User: The target is an acyl carrier protein from an unclassified Streptomyces.

Target sequence: MDSMRIDTDRATRRALIRDVAVAIFSAEPAAVEAATDFEKDLDVDSLLAVEFVVELESVLGVPLHVDQIPALMAGLDGAYDTVAETAGW

Starting minibinder: NPSSSSSEIISRAVERQLNKLLQELYERVRNGSSLSSIEEVADEIYSLIEEYAEYVSPELRRRVERAIDFLLSRA

Co-folded model of the target and the binder:
Amino acid sequence: MDSMRIDTDRATRRALIRDVAVAIFSAEPAAVEAATDFEKDLDVDSLLAVEFVVELESVLGVPLHVDQIPALMAGLDGAYDTVAETAGW
Amino acid sequence: NPSSSSSEIISRAVERQLNKLLQELYERVRNGSSLSSIEEVADEIYSLIEEYAEYVSPELRRRVERAIDFLLSRA
Repeated sequence: MDSMRIDTDRATRRALIRDVAVAIFSAEPAAVEAATDFEKDLDVDSLLAVEFVVELESVLGVPLHVDQIPALMAGLDGAYDTVAETAGW
Repeated sequence: NPSSSSSEIISRAVERQLNKLLQELYERVRNGSSLSSIEEVADEIYSLIEEYAEYVSPELRRRVERAIDFLLSRA
């Protein structure tokens, strides 16, 4: 019961992060899933990177810091791990 | 596109410069630069938007201003 709830929460939160990346970067979901470097793989510039962080804070309710931007750009799993560490998931 | 206009060329150049200045703003905030040093870059961004206002869409201006607000709130 707890294991299934934790797995559901992770999948839901990861999907929210993916959906924000899809919307902000104007990228296909498959491209977001495949990217290991959003800046290089999806041509994310400084404005888009900041907008991504702003929207993540809004959607997830987790305060994020400017120095975390490089880690948040390291693909969907890197972004998830960074948010999870900050939020105490 | 059978032709490109000088307006489109200028608009793209302004957008590239805005992104360059936003990168500088981000780096100064991350590096813990003084508030006055950080505000100097923010002022430069606002000045660029005002000087080239007819080449900066209202949407681009809003997005840039929100990004500056976020970065300054972390300064």

Advisor: All structures and outcomes here are computed predictions, untested by experiment.

User: What does V64F do to the binder in the first trial?

Advisor: The variant is predicted to bind far more tightly and becomes the working design. In the binder's third helix, valine only grazes target L47, whereas phenylalanine packs against it. Binder L22 also gains contact with target S46. The larger nonpolar side chain probably closes a gap beside the target's leucine.

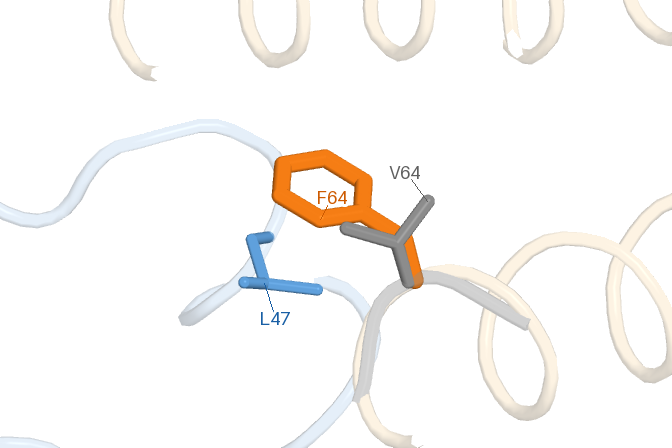
V64F beside target L47, with the old side chain in gray, the new one in orange and the target in blue. These views use one predicted model apiece and draw its polar contacts as dashes; the discussion ignores those that don't recur across predictions.

User: What about F64M, F70Y and R74Y together?

Advisor: The calculation strongly disfavors them, so the working design stands. All lie in the third helix. M64 still meets target L47. Y70 keeps the ring's contacts with target V50, V53 and V54, adding packing and a hydrogen bond to target E57. Y74 still reaches the target's L64 backbone and V66, and picks up H65, but gives up the salt bridge to E57. Losing that charge pair may contribute, though the trial cannot separate the replacements.

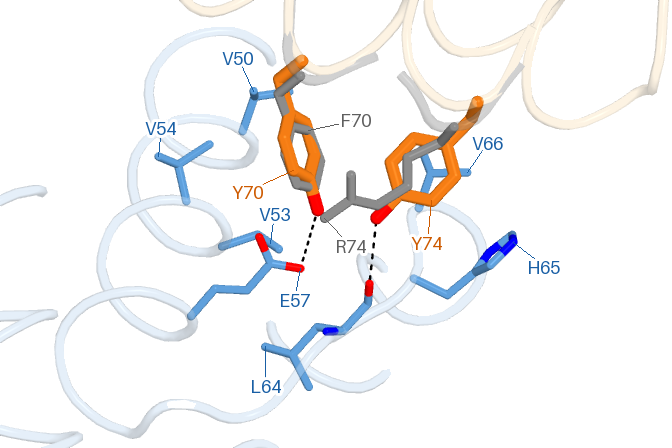
F70Y and R74Y with target V50, V53, V54, E57, L64, H65 and V66.

User: And R74K alone?

Advisor: Predicted binding is about the same, and the working design keeps arginine. Like arginine, lysine forms a salt bridge with target E57, donates a hydrogen bond to the backbone of target L64 and lies against target V66. Binder F70 also gains contact with E57. Either long, positively charged side chain seems to serve.

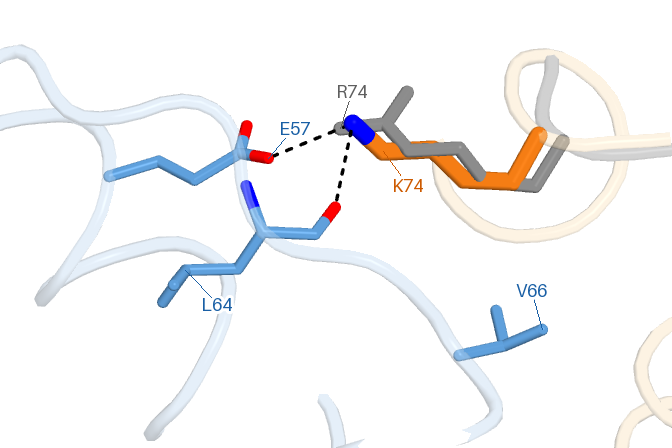
R74K with target E57, L64 and V66.

User: How do Q23A, Y26I and R74K fare together?

Advisor: They give a better predicted binder, and all three enter the working design. In the first helix, A23 loses glutamine's hydrogen bond to target S46 and only brushes that residue. Y26 lies against target V66 and I69, while I26 meets target V50 instead. K74 preserves arginine's interactions. Elsewhere, binder N19 gains a backbone hydrogen bond to target S46, and binder F70 trades contact with target V50 for E57.

A branched aliphatic side chain may suit the nonpolar surface at V50. Since R74K alone is neutral, the first-helix replacements are the likelier source of the gain, but neither is isolated.

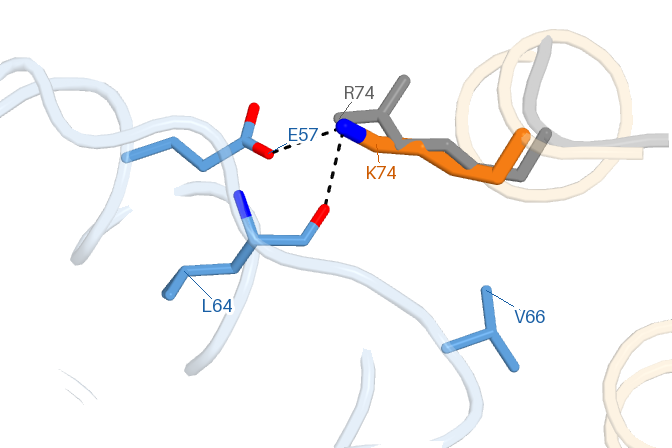
The R74K replacement from this combination, with target E57, L64 and V66.

User: What happens with S5T, R30M and V41A?

Advisor: The set is computed to be neutral and is not kept. Binder positions 5 and 41, in the first and second helices, have no stable contact with the target before or after. At position 30 in the first helix, methionine rests against target V66, D67 and P70 just as arginine does, suggesting that this packing does not need a charge.

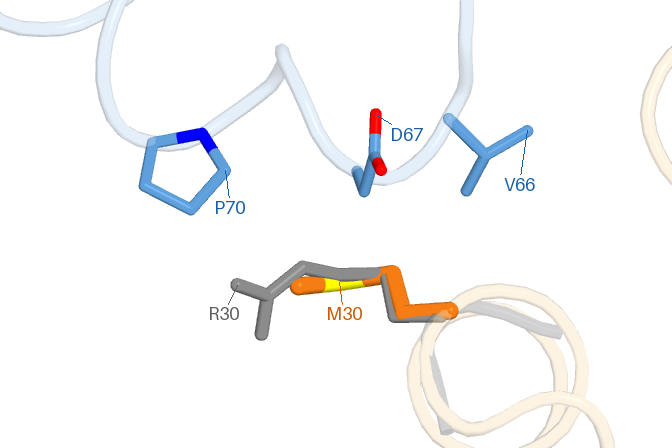
R30M with target V66, D67 and P70.

User: What does S5T do by itself?

Advisor: It leaves predicted binding essentially unchanged, so serine stays. Threonine adds a methyl group near the binder's N terminus, where neither residue steadily engages the target.

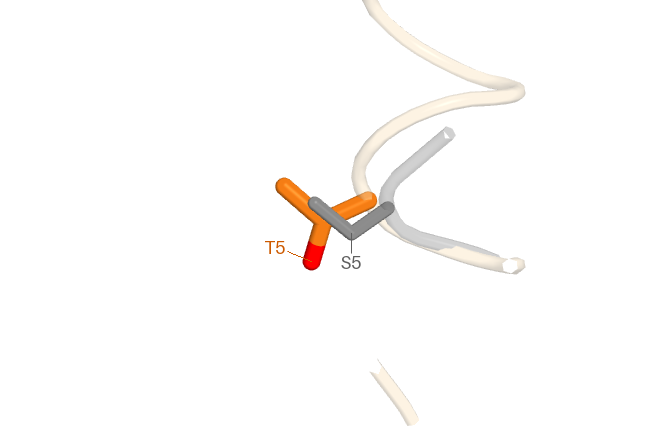
S5T, with no target residue near enough to draw.

User: How about V29I?

Advisor: The calculation has no real preference, and the working design retains valine. Both side chains reach from the first helix to target V66. With the longer one, binder I26 also touches target I69, but the added contact brings no evident benefit.

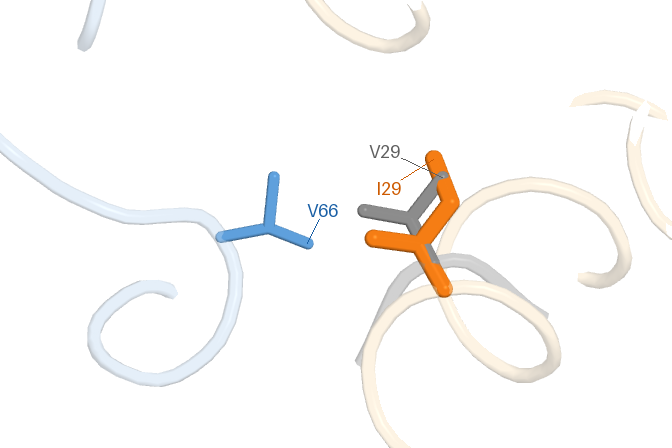
V29I beside target V66.

User: What comes of R12A, R30M and I49M?

Advisor: This variant is predicted to bind about as well as the working design and is set aside. Binder position 12 in the first helix and position 49 in the second make no persistent target contact in either form. M30 again covers the same target residues as arginine: V66, D67 and P70.

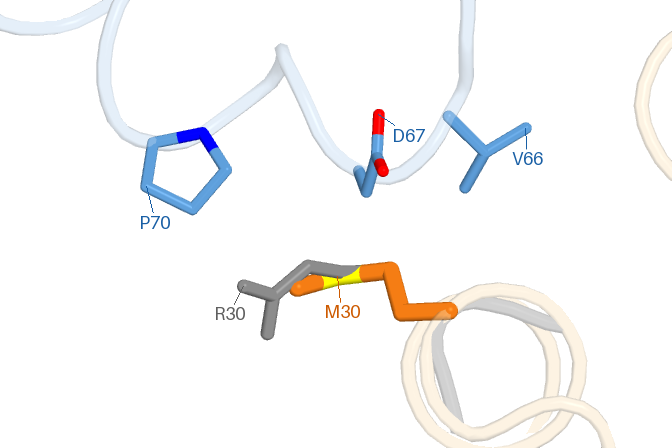
R30M from this trial, beside target V66, D67 and P70.

User: What is the effect of L22M?

Advisor: Computed binding hardly moves, so leucine remains. Methionine, flexible and similar in size, keeps this first-helix position packed against target S46 and L47. Binder N19 loses its backbone hydrogen bond to S46, apparently at little cost.

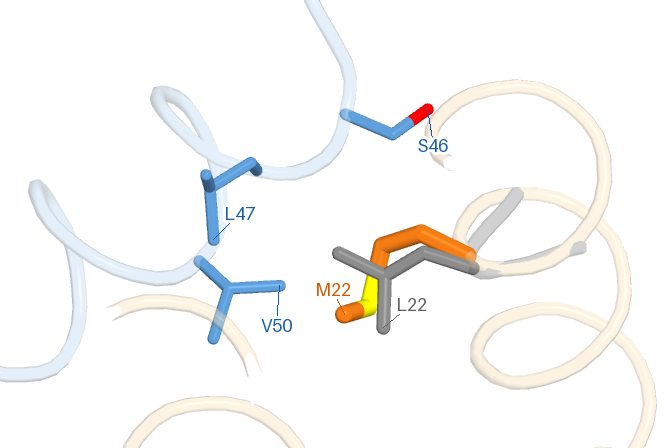
L22M with target S46, L47 and V50.

User: And S7A, R30M and A53S together?

Advisor: They are neither favored nor disfavored by the calculation, and none is carried forward. Removing a hydroxyl at position 7 in the first helix and adding one at position 53 in the second changes sites with no lasting target contact. M30 reproduces arginine's packing against target V66, D67 and P70.

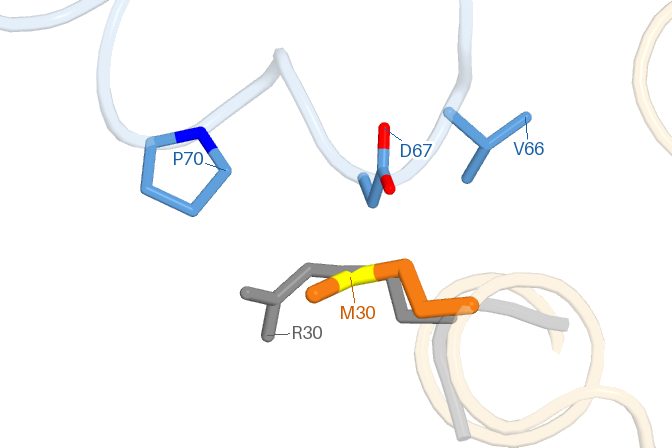
Target V66, D67 and P70 around the R30M replacement.

User: How does the binder respond to V29R, A67L and L71F?

Advisor: It becomes a far poorer predicted binder, and the replacements are dropped. In the working design, V29 touches target V66, while A67 and L71 in the third helix both meet target V50, with L71 also reaching V66. The variant cannot be placed reliably on the target, so its contacts are unknown. Extra bulk and a new charge could disrupt this close nonpolar fit, but no single replacement can be blamed.

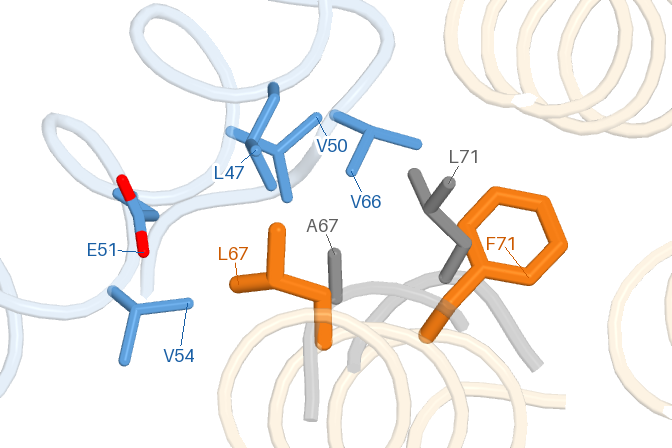
A67L and L71F with target L47, V50, E51, V54 and V66.

User: What does A23K do?

Advisor: Predicted affinity stays about level, and alanine is retained. Despite its length and charge, lysine only skims target S46, as alanine does. This first-helix position seems to tolerate quite different side chains.

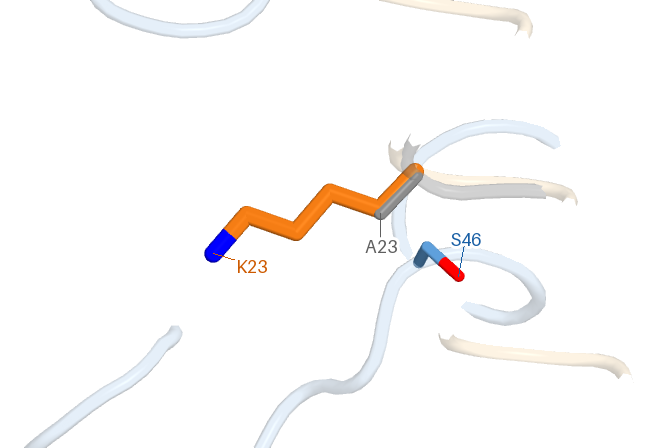
A23K beside target S46.

User: What about R63W?

Advisor: It is computed to be highly unfavorable, so arginine stays. From the third helix, R63 packs against target L47 and E51 and forms a salt bridge with E51. With tryptophan, the prediction finds no trustworthy bound arrangement. A rigid, uncharged ring cannot replace the charge pair and may also fit poorly where the flexible arginine lies.

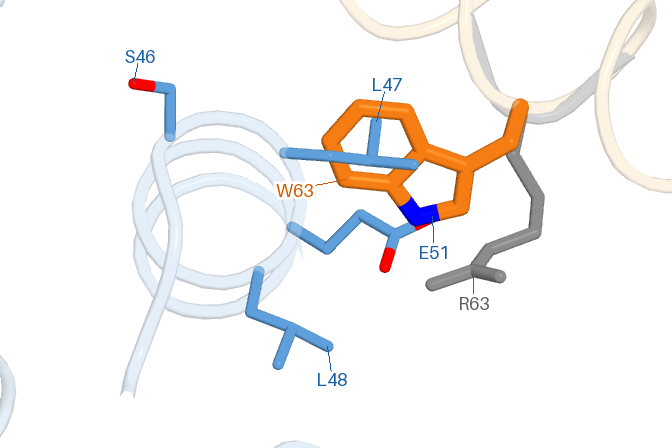
R63W overlaid on the working design's pose, with target S46, L47, L48 and E51.

User: How do S4L, R16K and R30M compare with the working design?

Advisor: They make an equivalent predicted binder and are not adopted. First-helix positions 4 and 16 have no consistent target contact with either old or new side chains, and M30 once more keeps the contacts with target V66, D67 and P70.

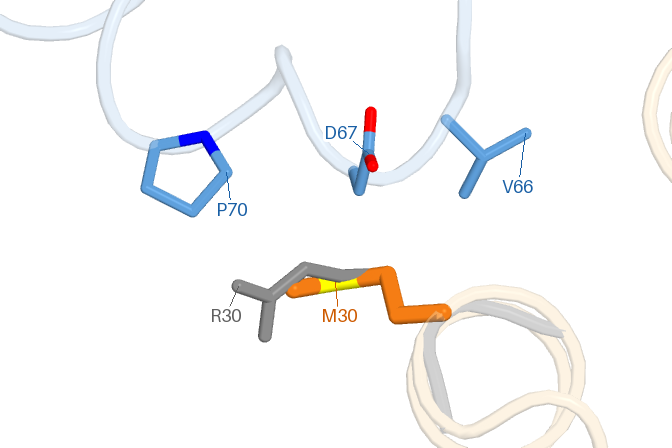
R30M in this combination, with target V66, D67 and P70.

User: And R16K on its own?

Advisor: The calculation is indifferent to it, and the working design is unchanged. The replacement preserves the positive charge, and neither side chain settles against the target.

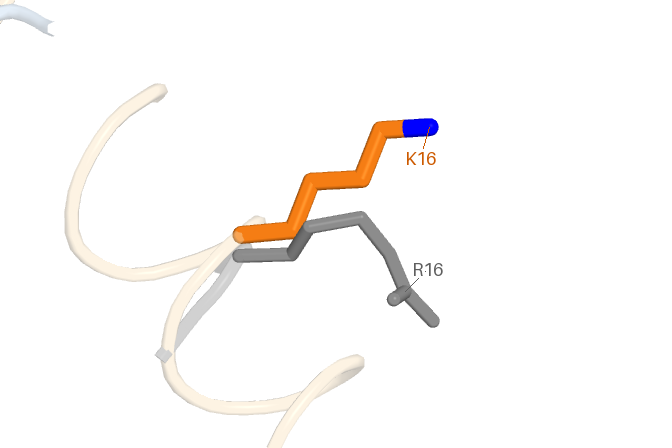
R16K, with no target residue close enough to show.

User: What happens with L22Y?

Advisor: The variant is predicted to bind much more weakly, so leucine is kept. Tyrosine maintains contact with target S46 and L47 and adds target V50, which binder F70 also regains. However, binder N19 loses both its hydrogen bond and its packing with target D45. Binder E15 no longer sits near the like charge of D45, but any relief is evidently insufficient. Since methionine is tolerated here, the bulky ring plausibly shifts this stretch of helix away from D45.

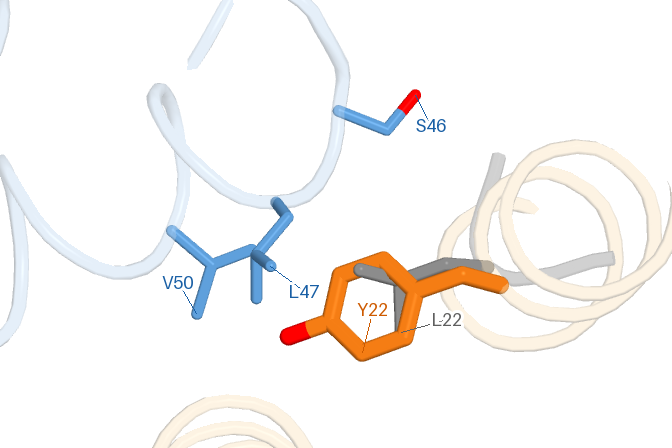
L22Y with target S46, L47 and V50.

User: What do N19T, F64W and K74M do together?

Advisor: The calculation heavily disfavors the combination, and it is not kept. T19 retains the backbone hydrogen bond to target S46 but loses asparagine's contacts with target D45 and its hydrogen bonds to the backbone of S46 and L47. W64 still packs against target L47. M74 touches target H65 and V66 but lacks the salt bridge to target E57 and the hydrogen bond to target L64.

Elsewhere, binder I26 gains target V66, binder R30 forms a salt bridge with target D67 while leaving P70, and binder F70 loses target E57. The missing polar interactions at binder positions 19 and 74 are a plausible cause, though the tryptophan may contribute too.

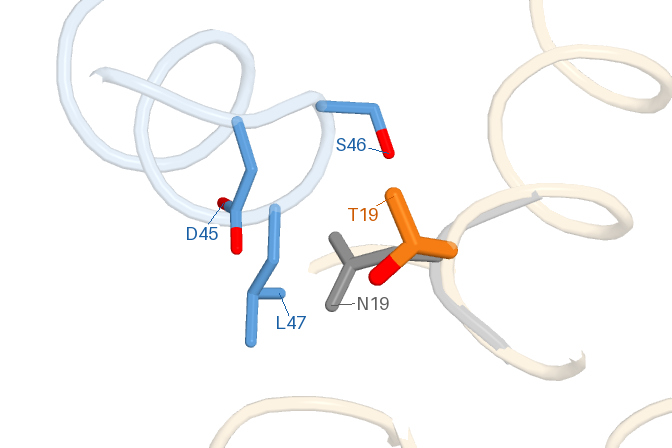
N19T with target D45, S46 and L47.

User: Which design is best overall?

Advisor: It is the working design carrying Q23A, Y26I, V64F and R74K. It is predicted to bind far more tightly than the starting minibinder, and its interface is modelled with confidence.

Final sequence: NPSSSSSEIISRAVERQLNKLLAELIERVRNGSSLSSIEEVADEIYSLIEEYAEYVSPELRRRFERAIDFLLSKA

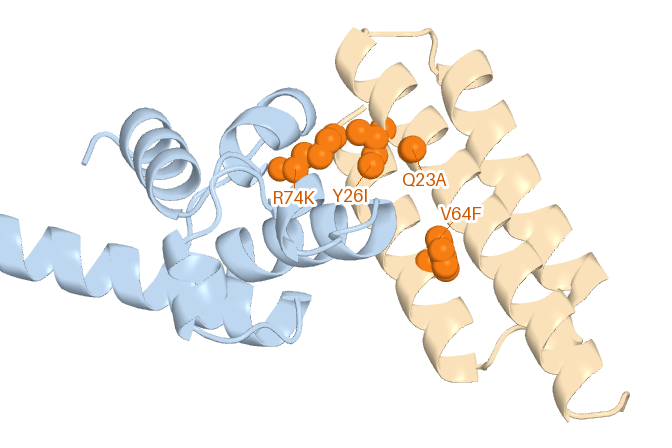
The final complex, with the target in pale blue, the binder in pale orange and the side chains changed by Q23A, Y26I, V64F and R74K as orange spheres.

User: What does this target want from a binder?

Advisor: The predictions favor nonpolar packing from the binder's first and third helices onto target L47, V50, V53, V54 and V66. Phenylalanine at binder position 64, against L47, is the one gain traced to a single replacement. Leucine or methionine suits position 22, and valine or isoleucine suits 29. Binder I26, A67, F70 and L71 complete this surface, though none is tested alone.

Around it, the favored designs match the target's acidic residues with polar partners. Binder N19 hydrogen-bonds to target D45 and the nearby backbone, binder R63 pairs with target E51, and lysine or arginine at binder position 74 pairs with target E57. Position 23 accepts alanine or lysine, position 30 accepts arginine or methionine, and the replacements tried away from the interface make little difference.

The predictions argue against tyrosine at binder position 22 and tryptophan at 63. On the less direct evidence of combined replacements, they also disfavor removing the charge at 74, shortening N19, or enlarging positions 67 and 71 while placing a charge at 29.